# Nanobody substitutions against BolA

The target is cell division protein BolA from Cellvibrionales: MSIDEIRALLELRFPATYIDVKYIGNQYLITVVDDKFVGKKPVQRQQLVYSALKQAIMCGTIHAVQIKTFSKNEWQQYTSNMG

The starting nanobody, numbered sequentially along its chain, is: EVQLVESGGGLVQPGGSLRLSCTTSTSIFGLYERGWYRQAPGKQRELVASIGSDGSTNYADSMKGRFTISRDNARNTVFLEMNNLTTEDTAVYYCNARFEINKYEGMIYWGQGTQVTVSS

Here is the predicted structure of the unmutated complex.
Amino acid sequence: MSIDEIRALLELRFPATYIDVKYIGNQYLITVVDDKFVGKKPVQRQQLVYSALKQAIMCGTIHAVQIKTFSKNEWQQYTSNMG
Amino acid sequence: EVQLVESGGGLVQPGGSLRLSCTTSTSIFGLYERGWYRQAPGKQRELVASIGSDGSTNYADSMKGRFTISRDNARNTVFLEMNNLTTEDTAVYYCNARFEINKYEGMIYWGQGTQVTVSS
């Protein structure tokens, strides 16, 4: 499953401010910025993103994924600290 | 890179038992959960059992009393003991590991799966 197909799966679940999908070092690196994450613990955020990718896992496409999740406010702070 | 290797699957008669093992290639900082899932032909992958870093366990209702999840932290291994197996338990069984890297980042690794076949 291509990066574009994975992004499309995420876009169906998250009308997100920002979605980034990369494939690096035999892992997918996924960043989702969405206020759906407000008030949720990291495990809950990971499970929301993971549920959107369930079909890709059934096909054996994804064996490892790193997930970054942010609310809009968290993303602004995170990117401001990165400069 | 963390790799998960399942073992212990195979062919077993109804009423029999199997013990599945899943070993990670390294210890994992931030590990909070290990789990076993299964996928039968034509069905969605479903949770069988999970075990938290604090030792708390969770079982799917249909598996309670027959299946036991346990872990050996020194060997980086999680186990699934399966008893009183029926043909309905035939599936590919997958393990996973879930961990937090920091407050924004998490990681999930999945194994390749091991086949369990219950047939007379």

All structures and binding outcomes here come from computed predictions, not measurements.

Trial 1. Under Tyr32Gln and Lys103Gly, predicted binding to the target is impaired. In the parent sequence, Tyr32 of CDR1 rests against target Val43 and hydrogen bonds to target Gln46, while Lys103 of CDR3 only grazes target Pro42. The variant cannot be placed reliably. Losing the aromatic ring is a plausible cause, but the two substitutions are not separated.

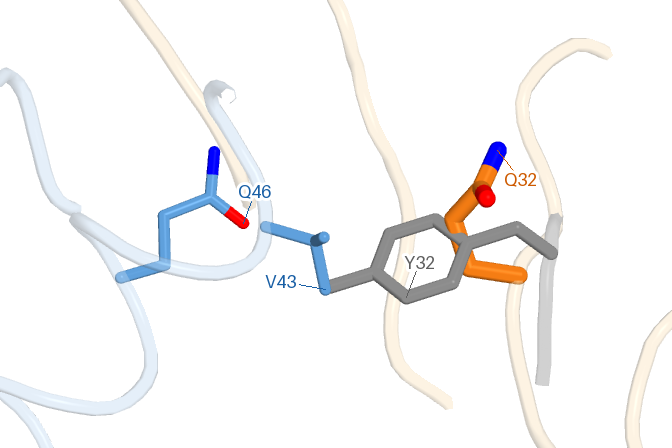
Tyr32Gln beside target Val43 and Gln46, with the old side chain gray, the new one orange and target residues blue. Only one of the repeated predictions is pictured each time, with dashes for its possible hydrogen bonds; only those that persist from model to model count as bonds in the text.

Trial 2. The bottom line on Tyr104Arg with Glu105Phe is poorer predicted binding. In the parent's CDR3, Tyr104 pairs its backbone with target Thr69 and lies against target Phe70, Glu74 and Tyr78, while Glu105 forms a salt bridge with target Lys68. The variant has no dependable pose, so disruption of these contacts is only an inference.

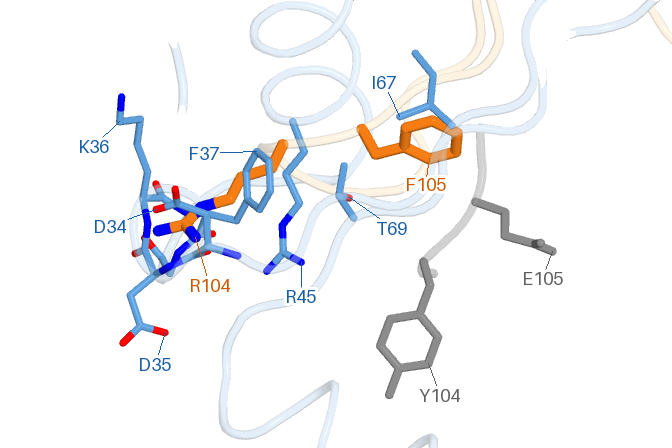
Tyr104Arg and Glu105Phe laid onto the parent's pose, with target residues including Arg45, Ile67 and Thr69.

Trial 3. After Phe99Asp, the binder is predicted to bind more loosely. Phe99 of CDR3 only brushes target Gln46, and the variant's placement is uncertain, so the contacts do not explain the loss.

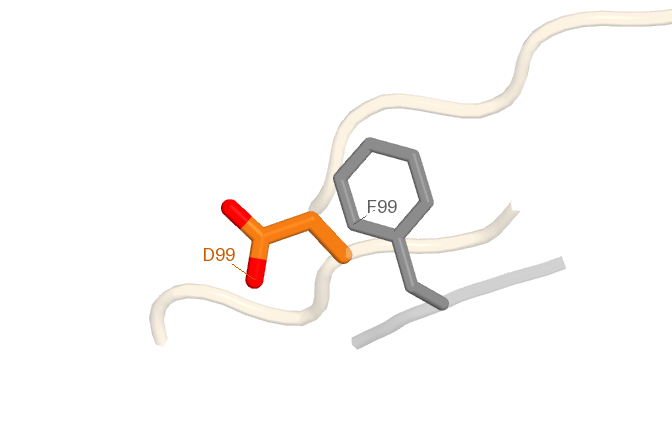
Phe99Asp, with no target residue near enough to draw.

Trial 4. The Asn102Asp variant looks, in the prediction, like neither a better nor a worse binder than the parent sequence, which is kept. This CDR3 position goes from no stable contact to skimming target Pro42. Binder Glu100 leaves Pro42, and binder Glu105 trades its salt bridge with target Lys68 for packing against target Gln66, suggesting that the bridge is dispensable.

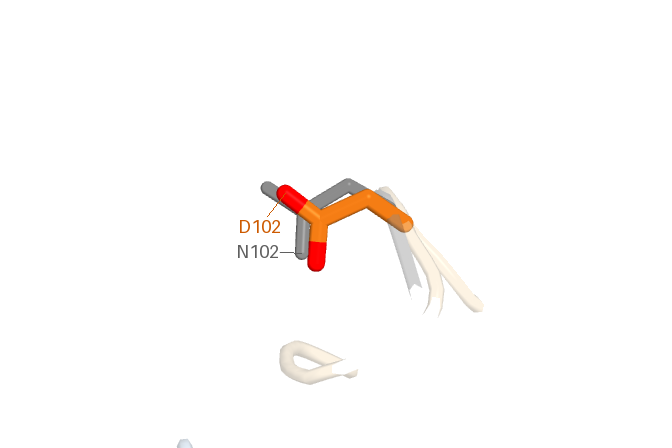
Asn102Asp, with no target residue within drawing range.

Trial 5. Carrying Leu31Val and Glu105Val, the binder is expected to attach more firmly, and this becomes the parent sequence. Position 31 in CDR1 makes no lasting contact either way. Val105 gives up the salt bridge but lies against both target Gln66 and Lys68, and binder Arg98 now meets target Tyr50. Valine favors extended backbones, which may suit a CDR3 segment paired with a target strand, though neither substitution is tested alone.

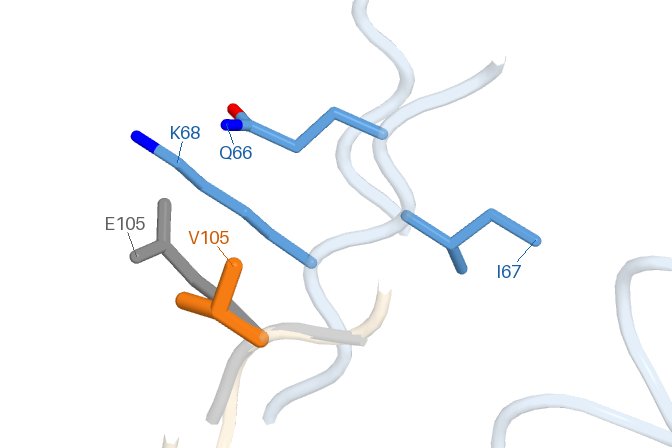
Glu105Val beside target Gln66, Ile67 and Lys68.

Trial 6. Tyr104Trp with Val105Lys weakens predicted affinity for the target. Trp104 keeps the backbone bond to target Thr69 and the contact with target Phe70 but loses target Glu74. Lys105 still touches target Gln66 and Lys68, and binder Gln44 gains target Met58. Either a poorly fitting larger ring or a positive charge beside Lys68 could be responsible.

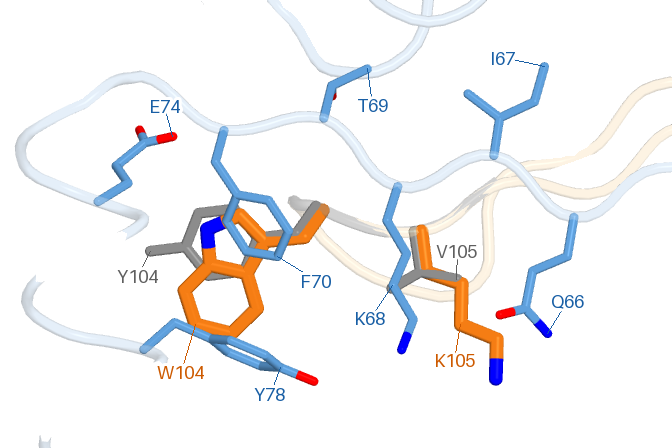
Tyr104Trp and Val105Lys with target Gln66 through Phe70, Glu74 and Tyr78.

Trial 7. Modelled binding under Tyr32Ile and Tyr109Phe is impaired. Ile32 still meets target Val43 but has no hydroxyl to bond with target Gln46. In CDR3, Phe109 rests on target Ala64 as the tyrosine does, while Met107 loses target Val65. The contacts point more toward position 32, without isolating it.

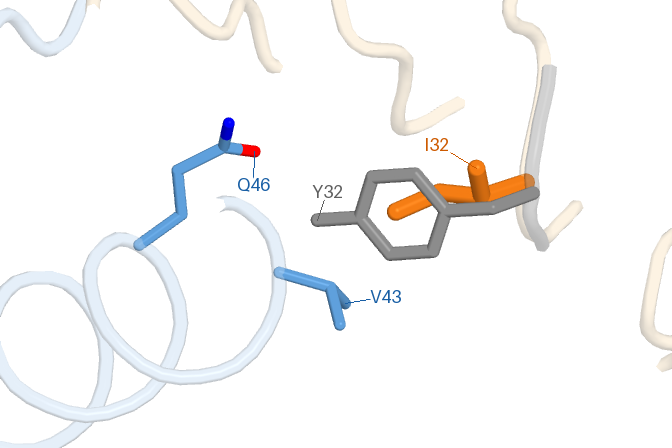
Tyr32Ile beside target Val43 and Gln46.

Trial 8. The net result of Ile108Tyr is essentially unaffected predicted binding, so it is not carried forward. Ile108 of CDR3 leans on target Tyr50 and pairs its backbone with target Val65. Tyrosine keeps both, adds packing against target Gln46, Val65 and Ile67, and hydrogen bonds to the Gln46 backbone. Binder Arg45 gains a backbone bond to target Met58, while binder Met107 loses Val65. More contacts need not make a better design.

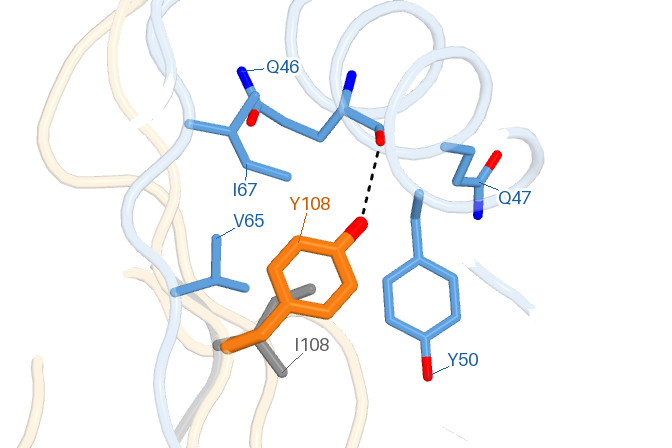
Ile108Tyr among target Gln46, Gln47, Tyr50, Val65 and Ile67.

Trial 9. After Gly106Asn, the binder is expected to bind more loosely. This CDR3 position keeps its backbone bond to target Ile67, but the new side chain presses against Gln46 on a target helix. Binder Arg98 leaves target Tyr50 and hydrogen bonds to Gln46. There may be too little room here for a side chain.

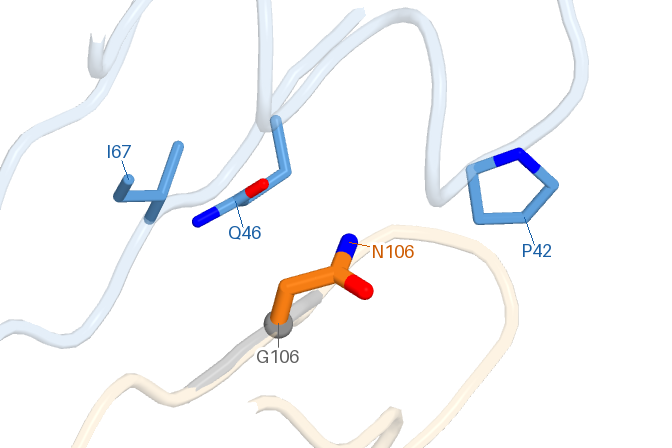
Gly106Asn beside target Pro42, Gln46 and Ile67.

Trial 10. The variant with Arg98Glu and Phe99Gln is modelled as a better binder than the parent sequence and replaces it. Both CDR3 positions keep their roles, 98 against target Tyr50 and 99 just reaching target Gln46. Elsewhere, binder Gln44, Arg45 and Ile108 gain packing against target Met58, Ile57 and Ile67, respectively. The binder may seat better overall, but neither substitution can take the credit alone.

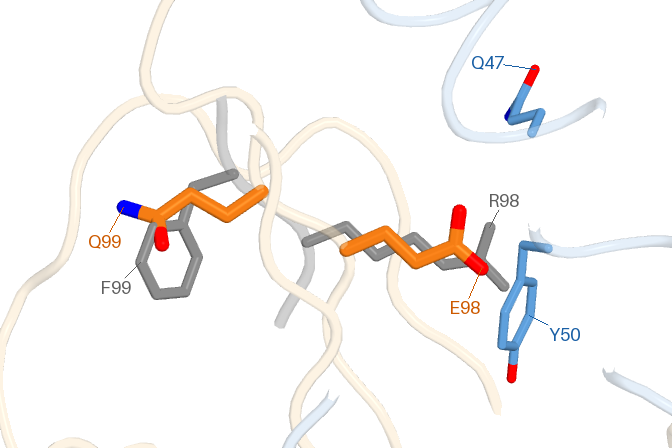
Arg98Glu and Phe99Gln with target Gln47 and Tyr50.

Trial 11. Carrying Glu33Asp and Glu100Arg, the binder is predicted to attach about as firmly, and the parent sequence stays. The shorter Asp33 in CDR1 loses a hydrogen bond to target Gln47. Arg100 in CDR3 retains target Pro42 and Val43 and adds packing and a hydrogen bond with target Gln46. The backbone of binder Met107 also bonds to Gln46, while binder Ile108 loses target Ile67. Gains and losses may cancel.

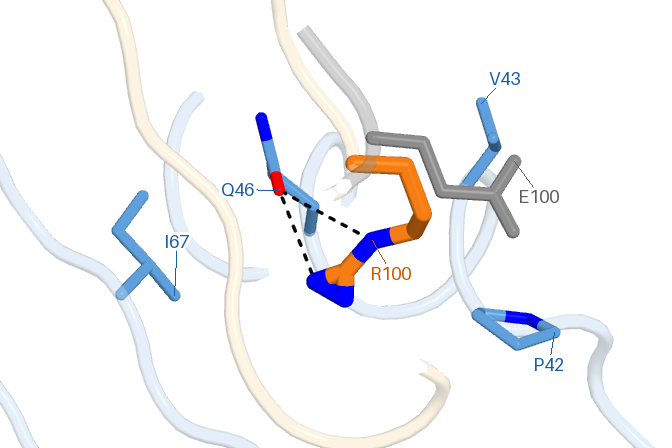
Glu100Arg with target Pro42, Val43, Gln46 and Ile67.

Trial 12. Glu100Leu improves computed affinity and joins the parent sequence. Leucine keeps target Pro42, though not Val43, and a nonpolar side chain plausibly suits the proline ring. Binder Lys103 also settles against Pro42, framework Tyr37 meets target Met58, and the backbone of binder Gly106 bonds to target Gln46. Meanwhile binder Tyr32 loses its bond to Gln46, and binder Gln44 and Arg45 lose the packing gained in trial 10, so the benefit may reflect a wider adjustment.

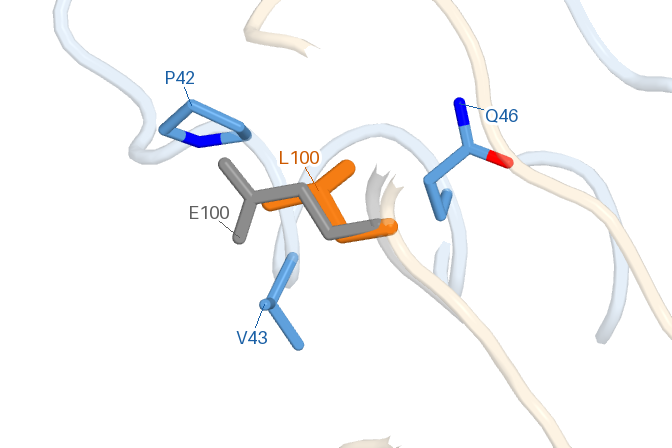
Glu100Leu beside target Pro42, Val43 and Gln46.

Trial 13. Under Tyr104Ser and Ile108Tyr, predicted binding is impaired. Ser104 retains target Thr69 and Phe70 and adds a backbone bond to target Gln46, but loses target Glu74. Tyr108 again broadens its contacts as binder Met107 loses target Val65. Since Ile108Tyr alone is neutral in an earlier parent, the missing ring at 104 is the likelier cause.

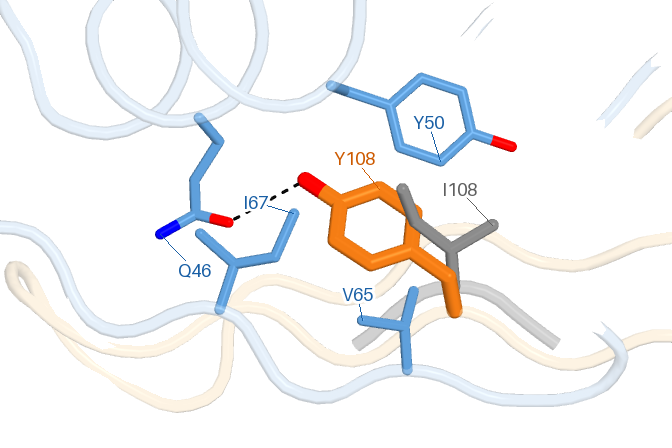
Ile108Tyr with target Gln46, Tyr50, Val65 and Ile67.

Trial 14. The bottom line on Gly106Leu is much poorer predicted binding. The backbone still pairs with target Ile67, but its hydrogen bond to target Gln46 gives way to side-chain contact. Binder Tyr37 and Lys103 lose target Met58 and Pro42, respectively. Together with trial 9, this suggests that bulk at 106 keeps the binder from seating closely.

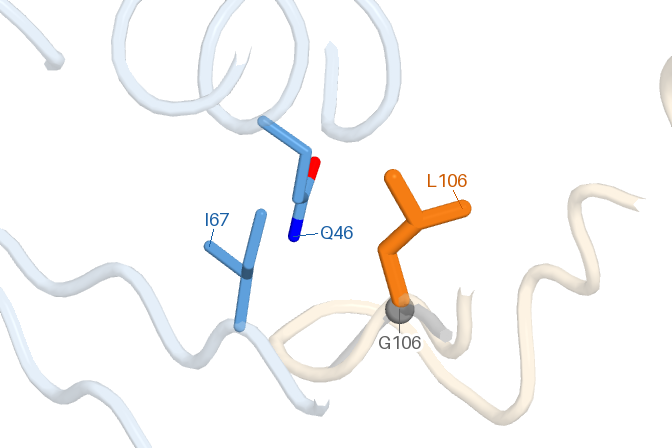
Gly106Leu beside target Gln46 and Ile67.

Trial 15. After Tyr32Leu and Gly106Ile, the binder is predicted to bind far more loosely. Leu32 keeps target Val43 but loses target Gln47. Ile106 presses on target Pro42, Val43 and Gln46 and forfeits the backbone bond to Gln46. Although binder Tyr104 gains target Tyr78, binder Tyr37 and Lys103 again lose their contacts, consistent with crowding at 106. Leu32 may add to the cost.

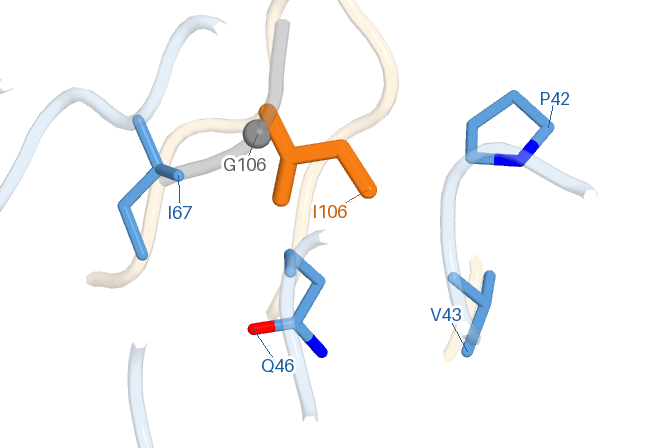
Gly106Ile among target Pro42, Val43, Gln46 and Ile67.

Trial 16. The variant with Gly106Glu and Tyr109Val looks, as modelled, like a much worse binder than the parent sequence. Glu106 lies against target Pro42 and Gln46 without the backbone bond to Gln46, and binder Lys103 leaves Pro42. Position 109 only skims target His63 and Ala64 with either residue, so suspicion falls mainly on 106.

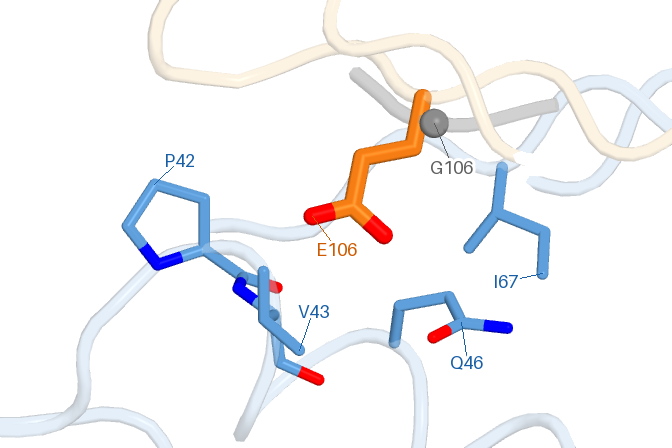
Gly106Glu with target Pro42, Val43, Gln46 and Ile67.

Trial 17. Carrying Tyr104Phe and Ile108Val, the binder is expected to attach with about equal firmness, and neither substitution is retained. Phe104 reproduces the contacts with target Thr69, Phe70 and Glu74, suggesting that the ring matters more than the hydroxyl. Val108 keeps target Tyr50 and the backbone bond to target Val65, and also packs against Val65.

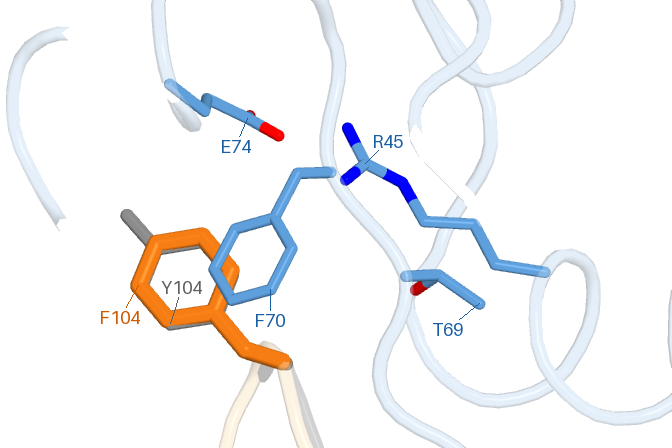
Tyr104Phe with target Arg45, Thr69, Phe70 and Glu74.

Trial 18. Gly106Met with Tyr109Trp greatly weakens predicted affinity. Met106 contacts target Val43 and Gln46 and loses the backbone bond to Gln46. Binder Trp109 and Ile108 gain packing against target Ala64 and Val65, but binder Tyr32 loses Val43 and Met107 loses Val65. Even a flexible side chain seems to fit badly at 106, though the tryptophan's share is unknown.

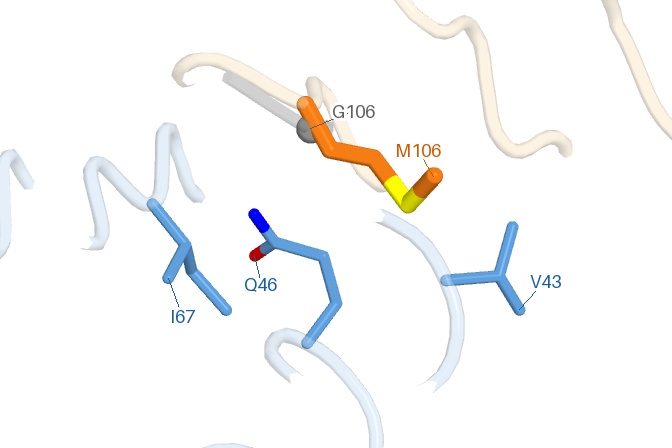
Gly106Met beside target Val43, Gln46 and Ile67.

Trial 19. Under Tyr32Thr and Tyr104Leu, computed binding is severely impaired. Thr32 keeps target Val43 but loses Gln47, and Leu104 keeps target Thr69 and Phe70 but loses Glu74. Binder Glu98 and Leu100 pick up Gln47 and Val43, while binder Gly106 loses its bond to target Gln46. The smaller side chains probably cannot cover the same surface as the rings, but their separate effects are unresolved.

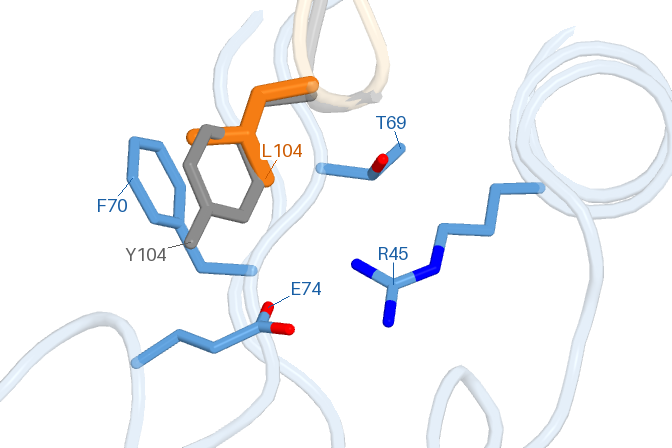
Tyr104Leu with target Arg45, Thr69, Phe70 and Glu74.

The best design comes from trial 12 and is predicted to bind far better than the start. It carries Leu31Val, Arg98Glu, Phe99Gln, Glu100Leu and Glu105Val: EVQLVESGGGLVQPGGSLRLSCTTSTSIFGVYERGWYRQAPGKQRELVASIGSDGSTNYADSMKGRFTISRDNARNTVFLEMNNLTTEDTAVYYCNAEQLINKYVGMIYWGQGTQVTVSS

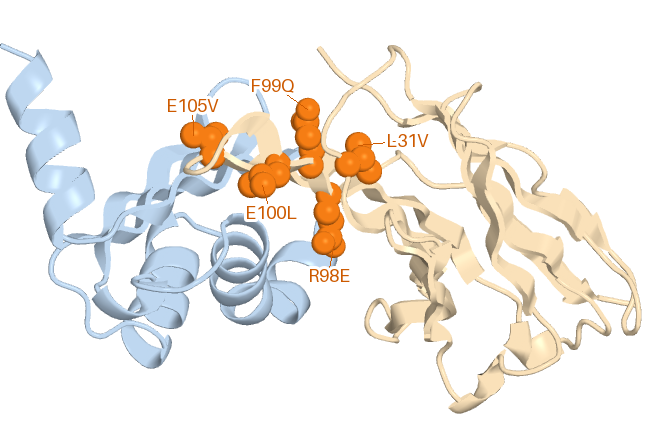
The final complex, with the target pale blue, the binder pale orange and side chains that differ from the start as orange spheres.

The predictions favor a binder whose CDR3 runs along the target's strand, with the backbones of binder residues 104, 106, 108 and 110 bonded to target Thr69, Ile67, Val65 and His63. Along this stretch they favor tyrosine or phenylalanine at 104 against target Phe70 and Glu74, valine at 105 against target Gln66 and Lys68, and above all glycine at 106. Position 108 tolerates isoleucine, valine or tyrosine against target Tyr50. Binder Met107 covers target Val65 and Gln66, and Trp110 hydrogen bonds to target Tyr50, though neither is varied.

Around the strand, the favored design has Leu100 and Lys103 on target Pro42, Tyr32 on target Val43 and Gln47, and framework Tyr37 and Arg45 on target Met58. Binder Glu98 and Gln99 are favored as a pair.

The predictions argue against any side chain at 106 and against aspartate at 99. With less certainty, because these substitutions come in pairs, they also disfavor replacing Tyr32 or putting anything but tyrosine or phenylalanine at 104.